Side-chain replacements in a minibinder for a bacterial tetratricopeptide repeat protein

One helical tyrosine stands out on this bacterial tetratricopeptide repeat protein: both an arginine and a tyrosine of the starting minibinder rest against it. The surrounding site mixes aromatic rings with many acidic side chains. All structures and binding outcomes described here come from computation, and none has been measured.

Target sequence: MKEYQKAKVIFEKLLSEYPDRMRLLLCIAYCEVYLGNKEEAIYYLKKVEVGQDEKYYLTTDDIADYQVFEAYYVLGEYDLFLEECEKVILDYYFADWEHYYYTLWLKNKYEKFYECVSKYKDEILQNIEETKMDDDFSCEEEKQDYIKSYEEDLEKLITMSNKIQNENYKPIIKLELYPEYGCFLVDCIRHNF

Starting binder sequence: GLLERFERRLHRLAYAIYRAKRAIRENGGRATPAVAARLRQAILDYIETSRQALEAYERGEIQ

A model of the two together, with the target as the first chain:
Amino acid sequence: MKEYQKAKVIFEKLLSEYPDRMRLLLCIAYCEVYLGNKEEAIYYLKKVEVGQDEKYYLTTDDIADYQVFEAYYVLGEYDLFLEECEKVILDYYFADWEHYYYTLWLKNKYEKFYECVSKYKDEILQNIEETKMDDDFSCEEEKQDYIKSYEEDLEKLITMSNKIQNENYKPIIKLELYPEYGCFLVDCIRHNF
Amino acid sequence: GLLERFERRLHRLAYAIYRAKRAIRENGGRATPAVAARLRQAILDYIETSRQALEAYERGEIQ
């Protein structure tokens, strides 16, 4: 509690020096989320533009779409969350979308929920079959590792679907201020990967 | 064909990147050295494969 308030004061001071910097607006929004200041959090989140900050280009801290819409989920603003999710193309990685599946179920969007689960189940099964027939692996052990990983994903999808429907499962999301993988490309001293 | 081989390779590399990021998230946002190395290599391989595909397109070898 006190740490978010202290962080907010620092970010607000920096924002006065760098007006409308997208990373700072996001940082303040995240502080407001955890302080329980819903209206203030929404105000800042609506000002954040996804992608490269064109005003502060040289900072290299692009804003990802999930950094905005996951904050709405944590706030419990499920209609805003769904609205933002529908603006992006849902990809093959259902594990990053458990909160979306939960919210569909919570908001009684059952037809869409089953459609999404069925779609990703079929995609996983297709990836398994295509992997079995693929001759572009360095060795059989590598091929089997991918197959095994897809099979684990299938089990996770089925388990997640059942837990949401039958066990009142609510995914917990921790908001992160830094891009997860940007540091891997530049050998970041700060994150020691 | 050549296009399909590039697409399959990029798809596999995208999945490798996803797996590594998932492992990091499940480990509290921290990468072990092994996971970090796998992620770095998968990203570099994706970039190189993308570069090769672009060159093949520019040479008219794929559509």

Every replacement is made in the binder. Each variant is built from, and compared with, the baseline, meaning the best design so far.

Binder R5, in helix 1, only grazes target D136. What does R5Y do?

Result: Predicted affinity is essentially unchanged, and the starting design remains the baseline. The tyrosine also just brushes D136, suggesting that neither charge nor ring has much to work with here.

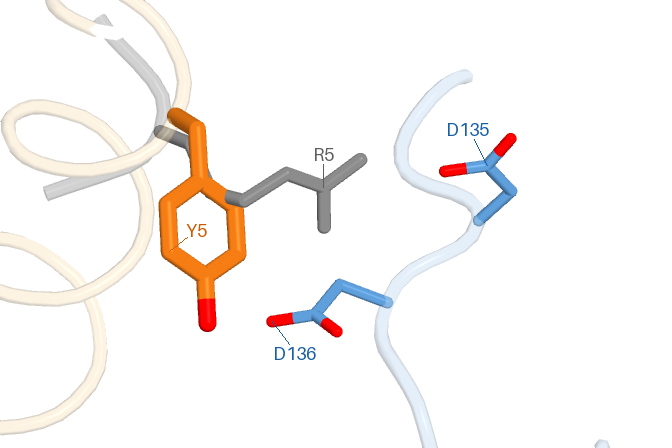
R5Y near target D135 and D136, with the old side chain in gray, the new one in orange and target residues in blue. Each close-up shows one of several predicted models, with close polar atoms joined by dashes; the text follows the consensus of the predictions, so the two can differ.

How does R5K fare at that same light contact with target D136?

Result: The calculation has no real preference, so R5 stays. The lysine grazes target D135, the binder shifts, and binder R25 loses its salt bridge to target E180. Position 5 appears tolerant, probably because it is peripheral.

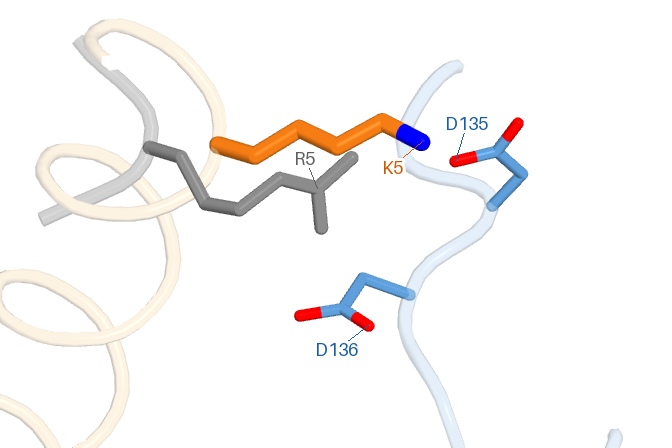
R5K with target D135 and D136.

Binder R12, in helix 1, forms salt bridges with target D134 and D136, hydrogen-bonds to the D136 backbone and lies against F137 and Y146. What follows from R12L?

Result: Predicted binding holds about level, and R12 is retained. Leucine gives up the salt bridges but still meets target F137 and Y146, and its backbone hydrogen-bonds to Y146 as the binder repositions. Nonpolar contact with these rings may make up for the lost charge.

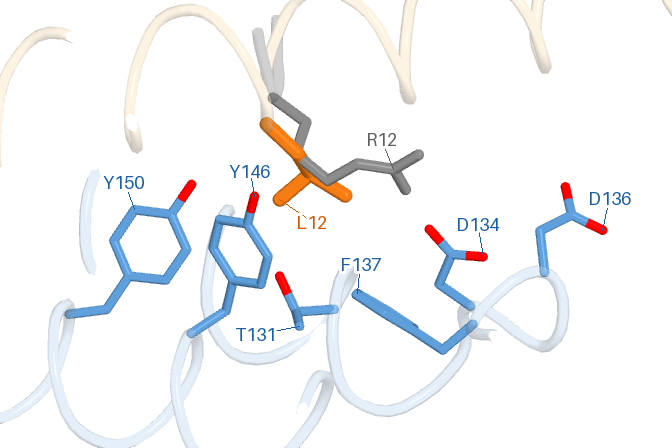
R12L with target D134, D136, F137 and Y146.

Binder Y15, in helix 1, sits against target Y93, Y146, S149 and Y150 and hydrogen-bonds to S149 and D153. What is the effect of Y15I?

Result: Predicted affinity falls sharply, and the variant is dropped. No reliable bound arrangement emerges. Isoleucine has neither ring nor hydroxyl, so it probably cannot span the target's tyrosines or satisfy the polar groups beside them.

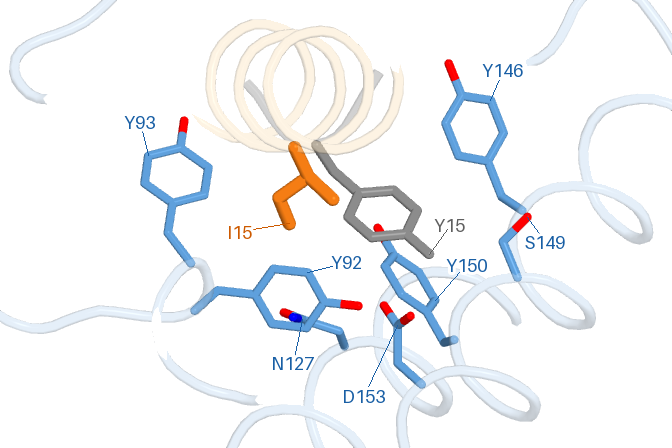
Y15I with target Y93, Y146, S149, Y150 and D153.

Binder A14, also in helix 1, makes only faint contact with target Y93. How does A14I compare?

Result: The calculation rates it about equal, so alanine stays. The isoleucine finds no lasting partner, and binder H11 loses its hydrogen bond to target N127. The added bulk seems to have nothing to fill.

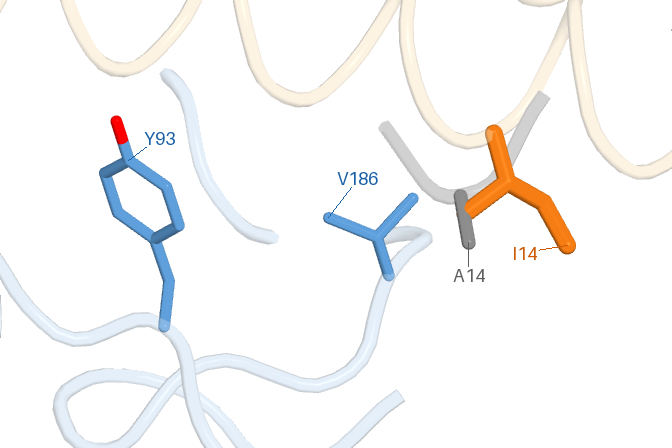
A14I with target Y93 and V186.

Binder Y18, in helix 1, rests on target Y93. What happens with Y18W?

Result: This replacement is predicted to improve binding and joins the baseline. Tryptophan touches target A95 as well as Y93, and its broader ring plausibly covers more of this loop. The binder also shifts: its R8 pairs with target D135 and its R19 hydrogen-bonds to target S149, while its R12 and R25 lose salt bridges to target D136 and E180. The gain may therefore extend beyond the ring itself.

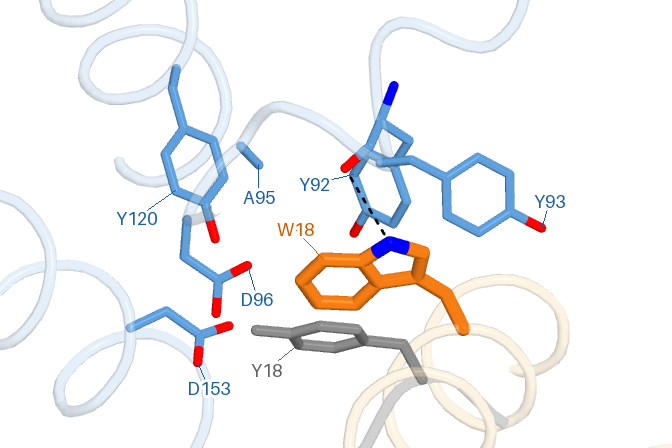
Y18W with target Y92, Y93, A95 and D96.

Binder I47, in helix 2, has no persistent contact with the target. What does I47E do?

Result: Predicted affinity rises, and the baseline now carries Y18W+I47E. The binder settles into a different position, but the glutamate only skims target T59. Its contacts do not explain the gain.

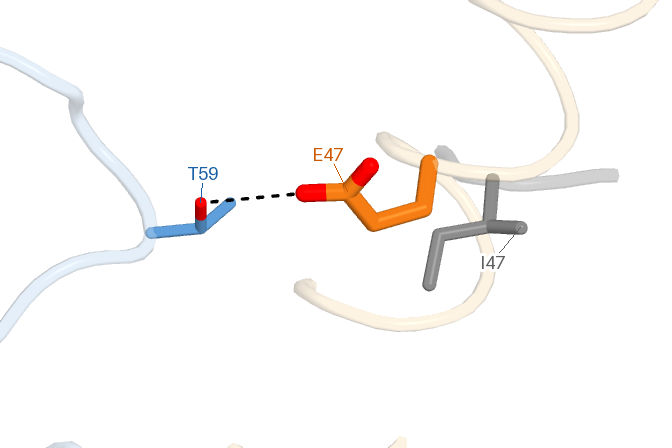
I47E with target T59.

In this baseline, binder R25 in helix 1 lies against target Y66 and forms a salt bridge with target D96. What comes of R25E?

Result: The calculation strongly disfavors it, so arginine stays. The glutamate holds no stable contact, the binder moves, and binder H11, Y15 and K21 lose polar links to target N127, S149 and D62, respectively. A negative charge is likely unwelcome on a surface this acidic.

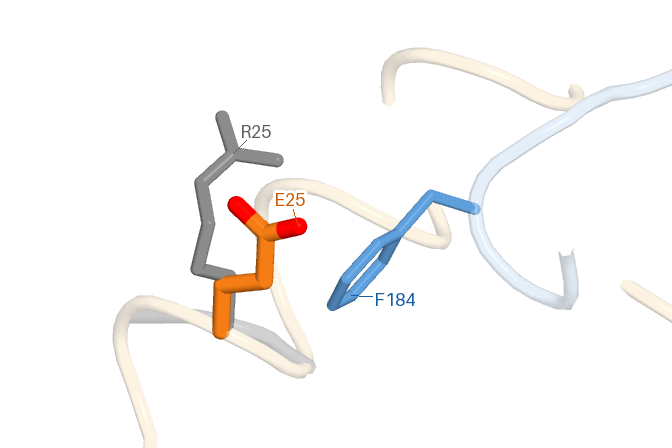
R25E with target F184, the old binder overlaid on the new pose.

Binder R40, in helix 2, lightly touches target L185 and D187. How does R40L fare?

Result: It is predicted to impair binding severely and is discarded. The binder has no dependable placement on the target. Arginine may offer longer-range attraction to the acidic surface or support the binder's fold, but its slight contacts cannot account for so large a loss.

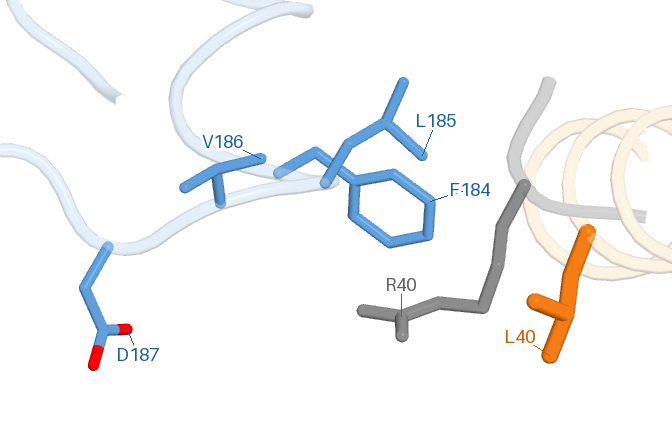
R40L with target F184, L185, V186 and D187.

Binder A36, in helix 2, just reaches target F184. What is the outcome of A36S?

Result: Predicted affinity hardly moves, and A36 remains. Serine makes no consistent contact, while binder G29 and R30 pick up contacts with target E180. The light touch on F184 seems to contribute little, or to be easily offset.

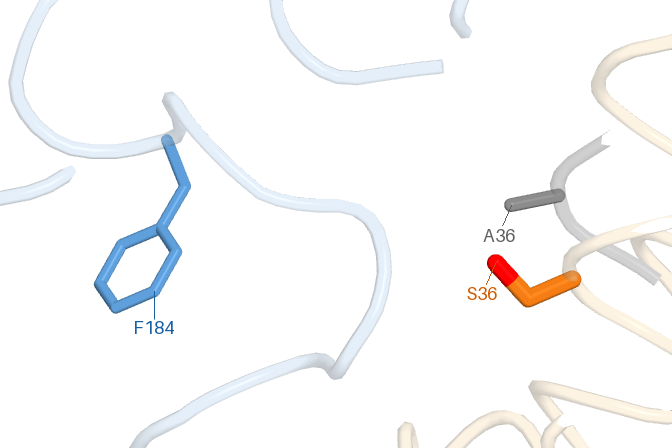
A36S with target F184.

Binder G29, in the loop after helix 1, brushes target Y178 and P179. What does G29Y bring?

Result: The variant is favored by the calculation, making the baseline Y18W+I47E+G29Y. The tyrosine lies across target I63, Y66, Q67 and E70 and hydrogen-bonds to E70. Binder K21 also gains a hydrogen bond to the backbone of target Y57. The likely benefit is a new patch of interface, with the ring covering helical surface that glycine cannot reach and the hydroxyl finding an acidic partner.

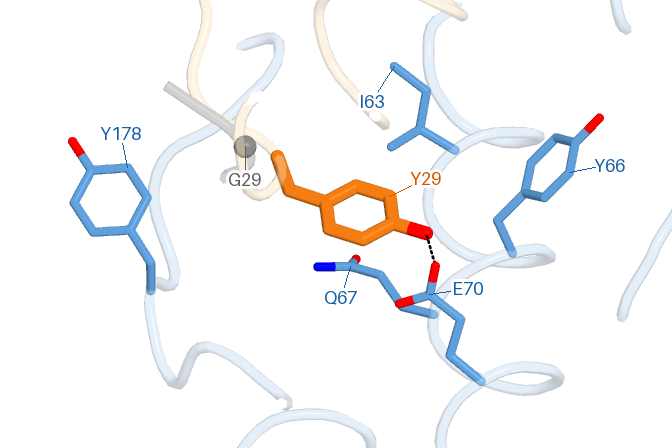
G29Y with target I63, Y66, Q67, E70 and Y178.

Binder E26, in helix 1, forms a salt bridge with target K156 but lies near the similarly charged target D96. How does E26D compare?

Result: There is no appreciable change in predicted binding, and E26 is kept. The shorter aspartate has no regular contact with the target. Losing an attraction and a repulsion together may roughly cancel out.

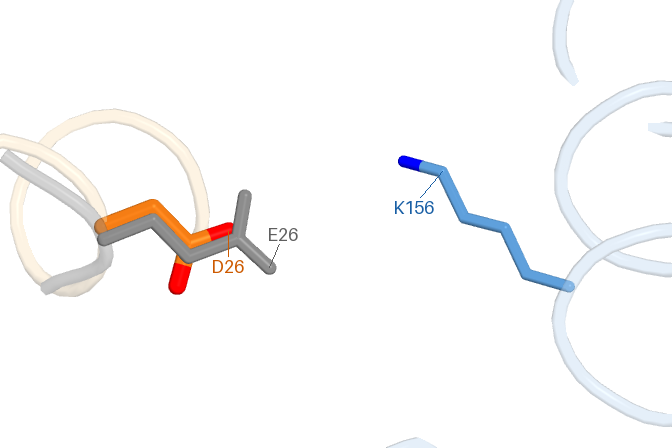
E26D with target K156.

Binder Y15 now rests on target Y146, S149 and Y150, with hydrogen bonds to S149 and D153. What happens with Y15L?

Result: Predicted affinity is much lower, so the baseline stands. Leucine touches target Y92 and Y150, but the hydrogen bonds and the contact with Y146 are gone. As with isoleucine, nonpolar bulk alone appears insufficient.

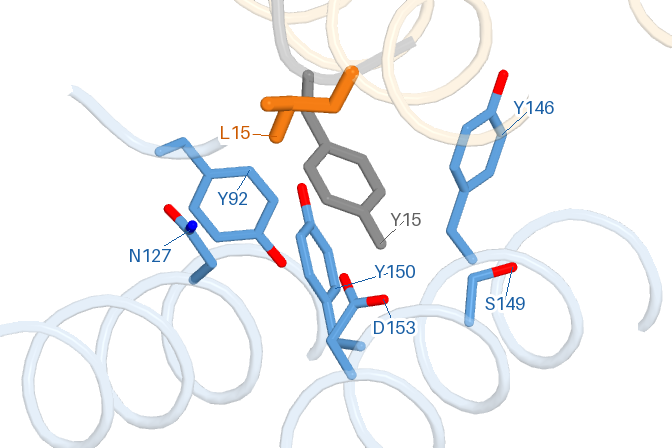
Y15L with target Y92, Y146, S149, Y150 and D153.

Binder R12 now pairs with target D134, hydrogen-bonds to the backbone of target D136 and lies against F137 and Y146. What is the effect of R12A?

Result: A steep loss of binding is predicted, and the replacement is set aside. No trustworthy bound pose is found. Alanine removes the charge and, unlike leucine, is probably too small to preserve contact with the target's rings.

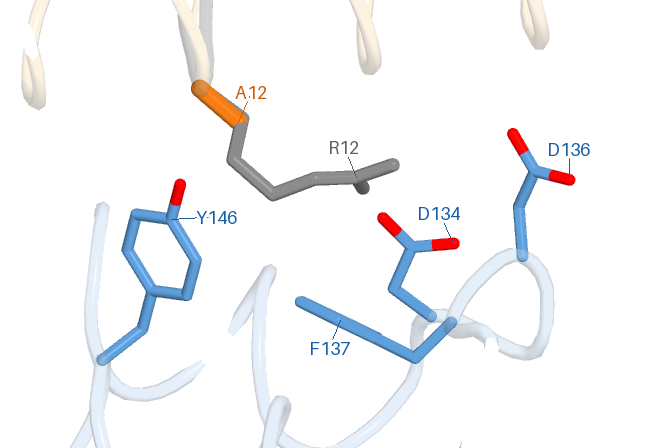
R12A with target D134, D136, F137 and Y146, the variant overlaid on the earlier design's pose.

What about R12I, replacing the same arginine beside target D134, D136, F137 and Y146?

Result: Predicted affinity falls a long way, and R12 stays. Isoleucine contacts target E130, T131, D134 and Y146 but misses F137, and binder R8 loses its salt bridge to target D134. Branching next to the backbone may fit this spot, and the helix, less well than leucine's shape does. Leucine was tried on an earlier baseline, however, so the comparison is imperfect.

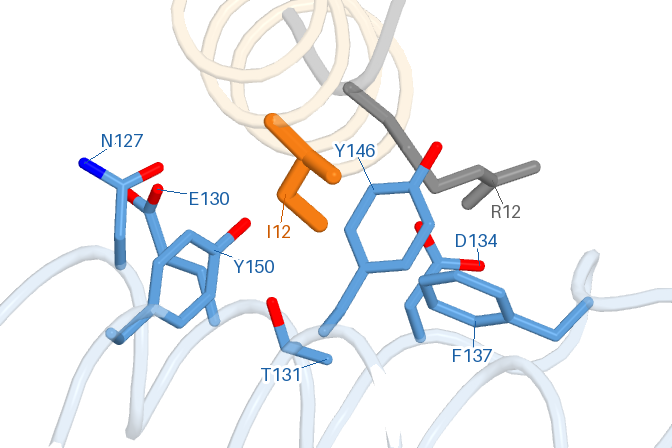
R12I with target E130, T131, D134, F137 and Y146.

How does Y15T fare, given that binder Y15 lies on target Y146, S149 and Y150 and hydrogen-bonds to S149 and D153?

Result: It is heavily disfavored by the calculation, and tyrosine remains. Threonine contacts only target Y150. Its hydroxyl presumably sits too near the backbone to reach the tyrosine's partners, and like isoleucine and leucine it lacks a ring.

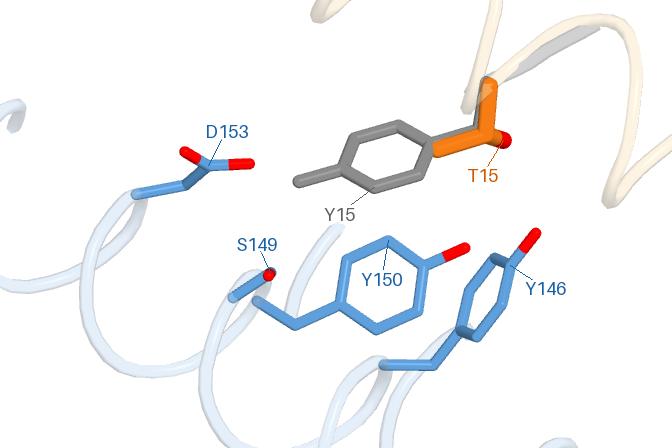
Y15T with target Y146, S149, Y150 and D153.

Binder R22, in helix 1, forms salt bridges with target D96 and D153 while lying close to the positive target K156. What follows from R22G?

Result: Predicted affinity stays about where it was, and the baseline is unchanged. Glycine makes no sustained contact, while binder I17 meets target L58 and binder K21 hydrogen-bonds to the backbone of target L58 and T60. These gains, with relief from repulsion by K156, may offset the lost salt bridges.

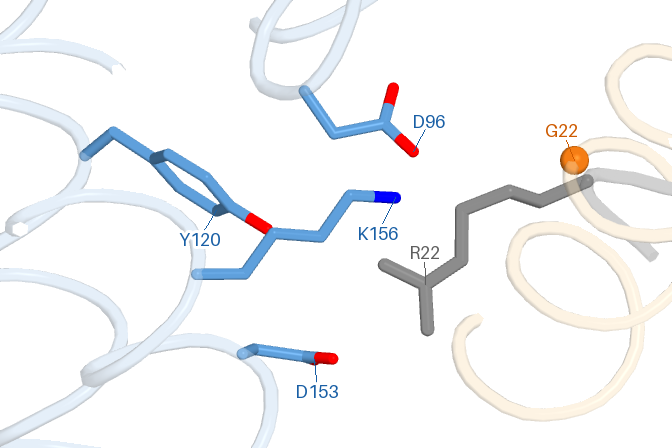
R22G with target D96, Y120, D153 and K156.

The best design overall carries Y18W+I47E+G29Y. Its predicted affinity is far higher than that of the starting binder, and its interface is modelled with confidence.

Final binder sequence: GLLERFERRLHRLAYAIWRAKRAIRENGYRATPAVAARLRQAILDYEETSRQALEAYERGEIQ

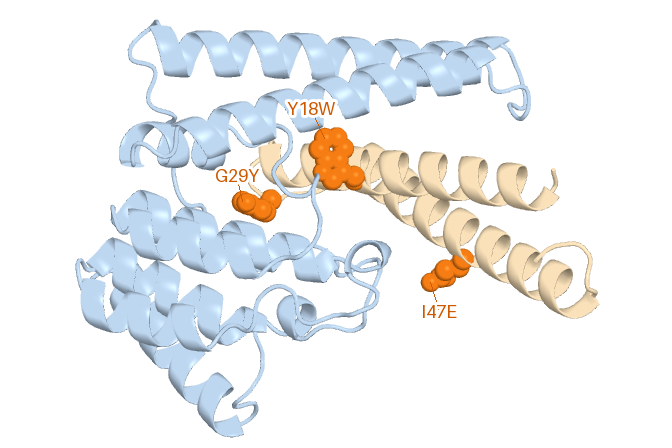
The whole final complex, with the target in pale blue, the binder in pale orange and the side chains that differ from the start as orange spheres.

The predictions favor an interface anchored by binder helix 1. Position 15 calls for tyrosine, with its ring against target Y146 and Y150 and hydrogen bonds to S149 and D153; no other aromatic is tested there, so the roles of ring and hydroxyl remain unseparated. Position 12 suits a side chain that reaches both target F137 and Y146, either arginine or, on the starting design, leucine. Tryptophan is favored at binder position 18, which finally rests on target Y92, and tyrosine at 29, which extends the interface to target I63, Y66, Q67 and E70.

The calculation also prefers arginine to the alternatives tried at binder positions 25 and 40, and glutamate to isoleucine at 47, although contacts leave the preferences at 40 and 47 unexplained. Binder positions 5, 14, 22, 26 and 36 tolerate the replacements tried, so even a modelled salt bridge can be dispensable. The choices predicted to cost most are isoleucine, leucine or threonine at 15, alanine or isoleucine at 12, glutamate at 25 and leucine at 40.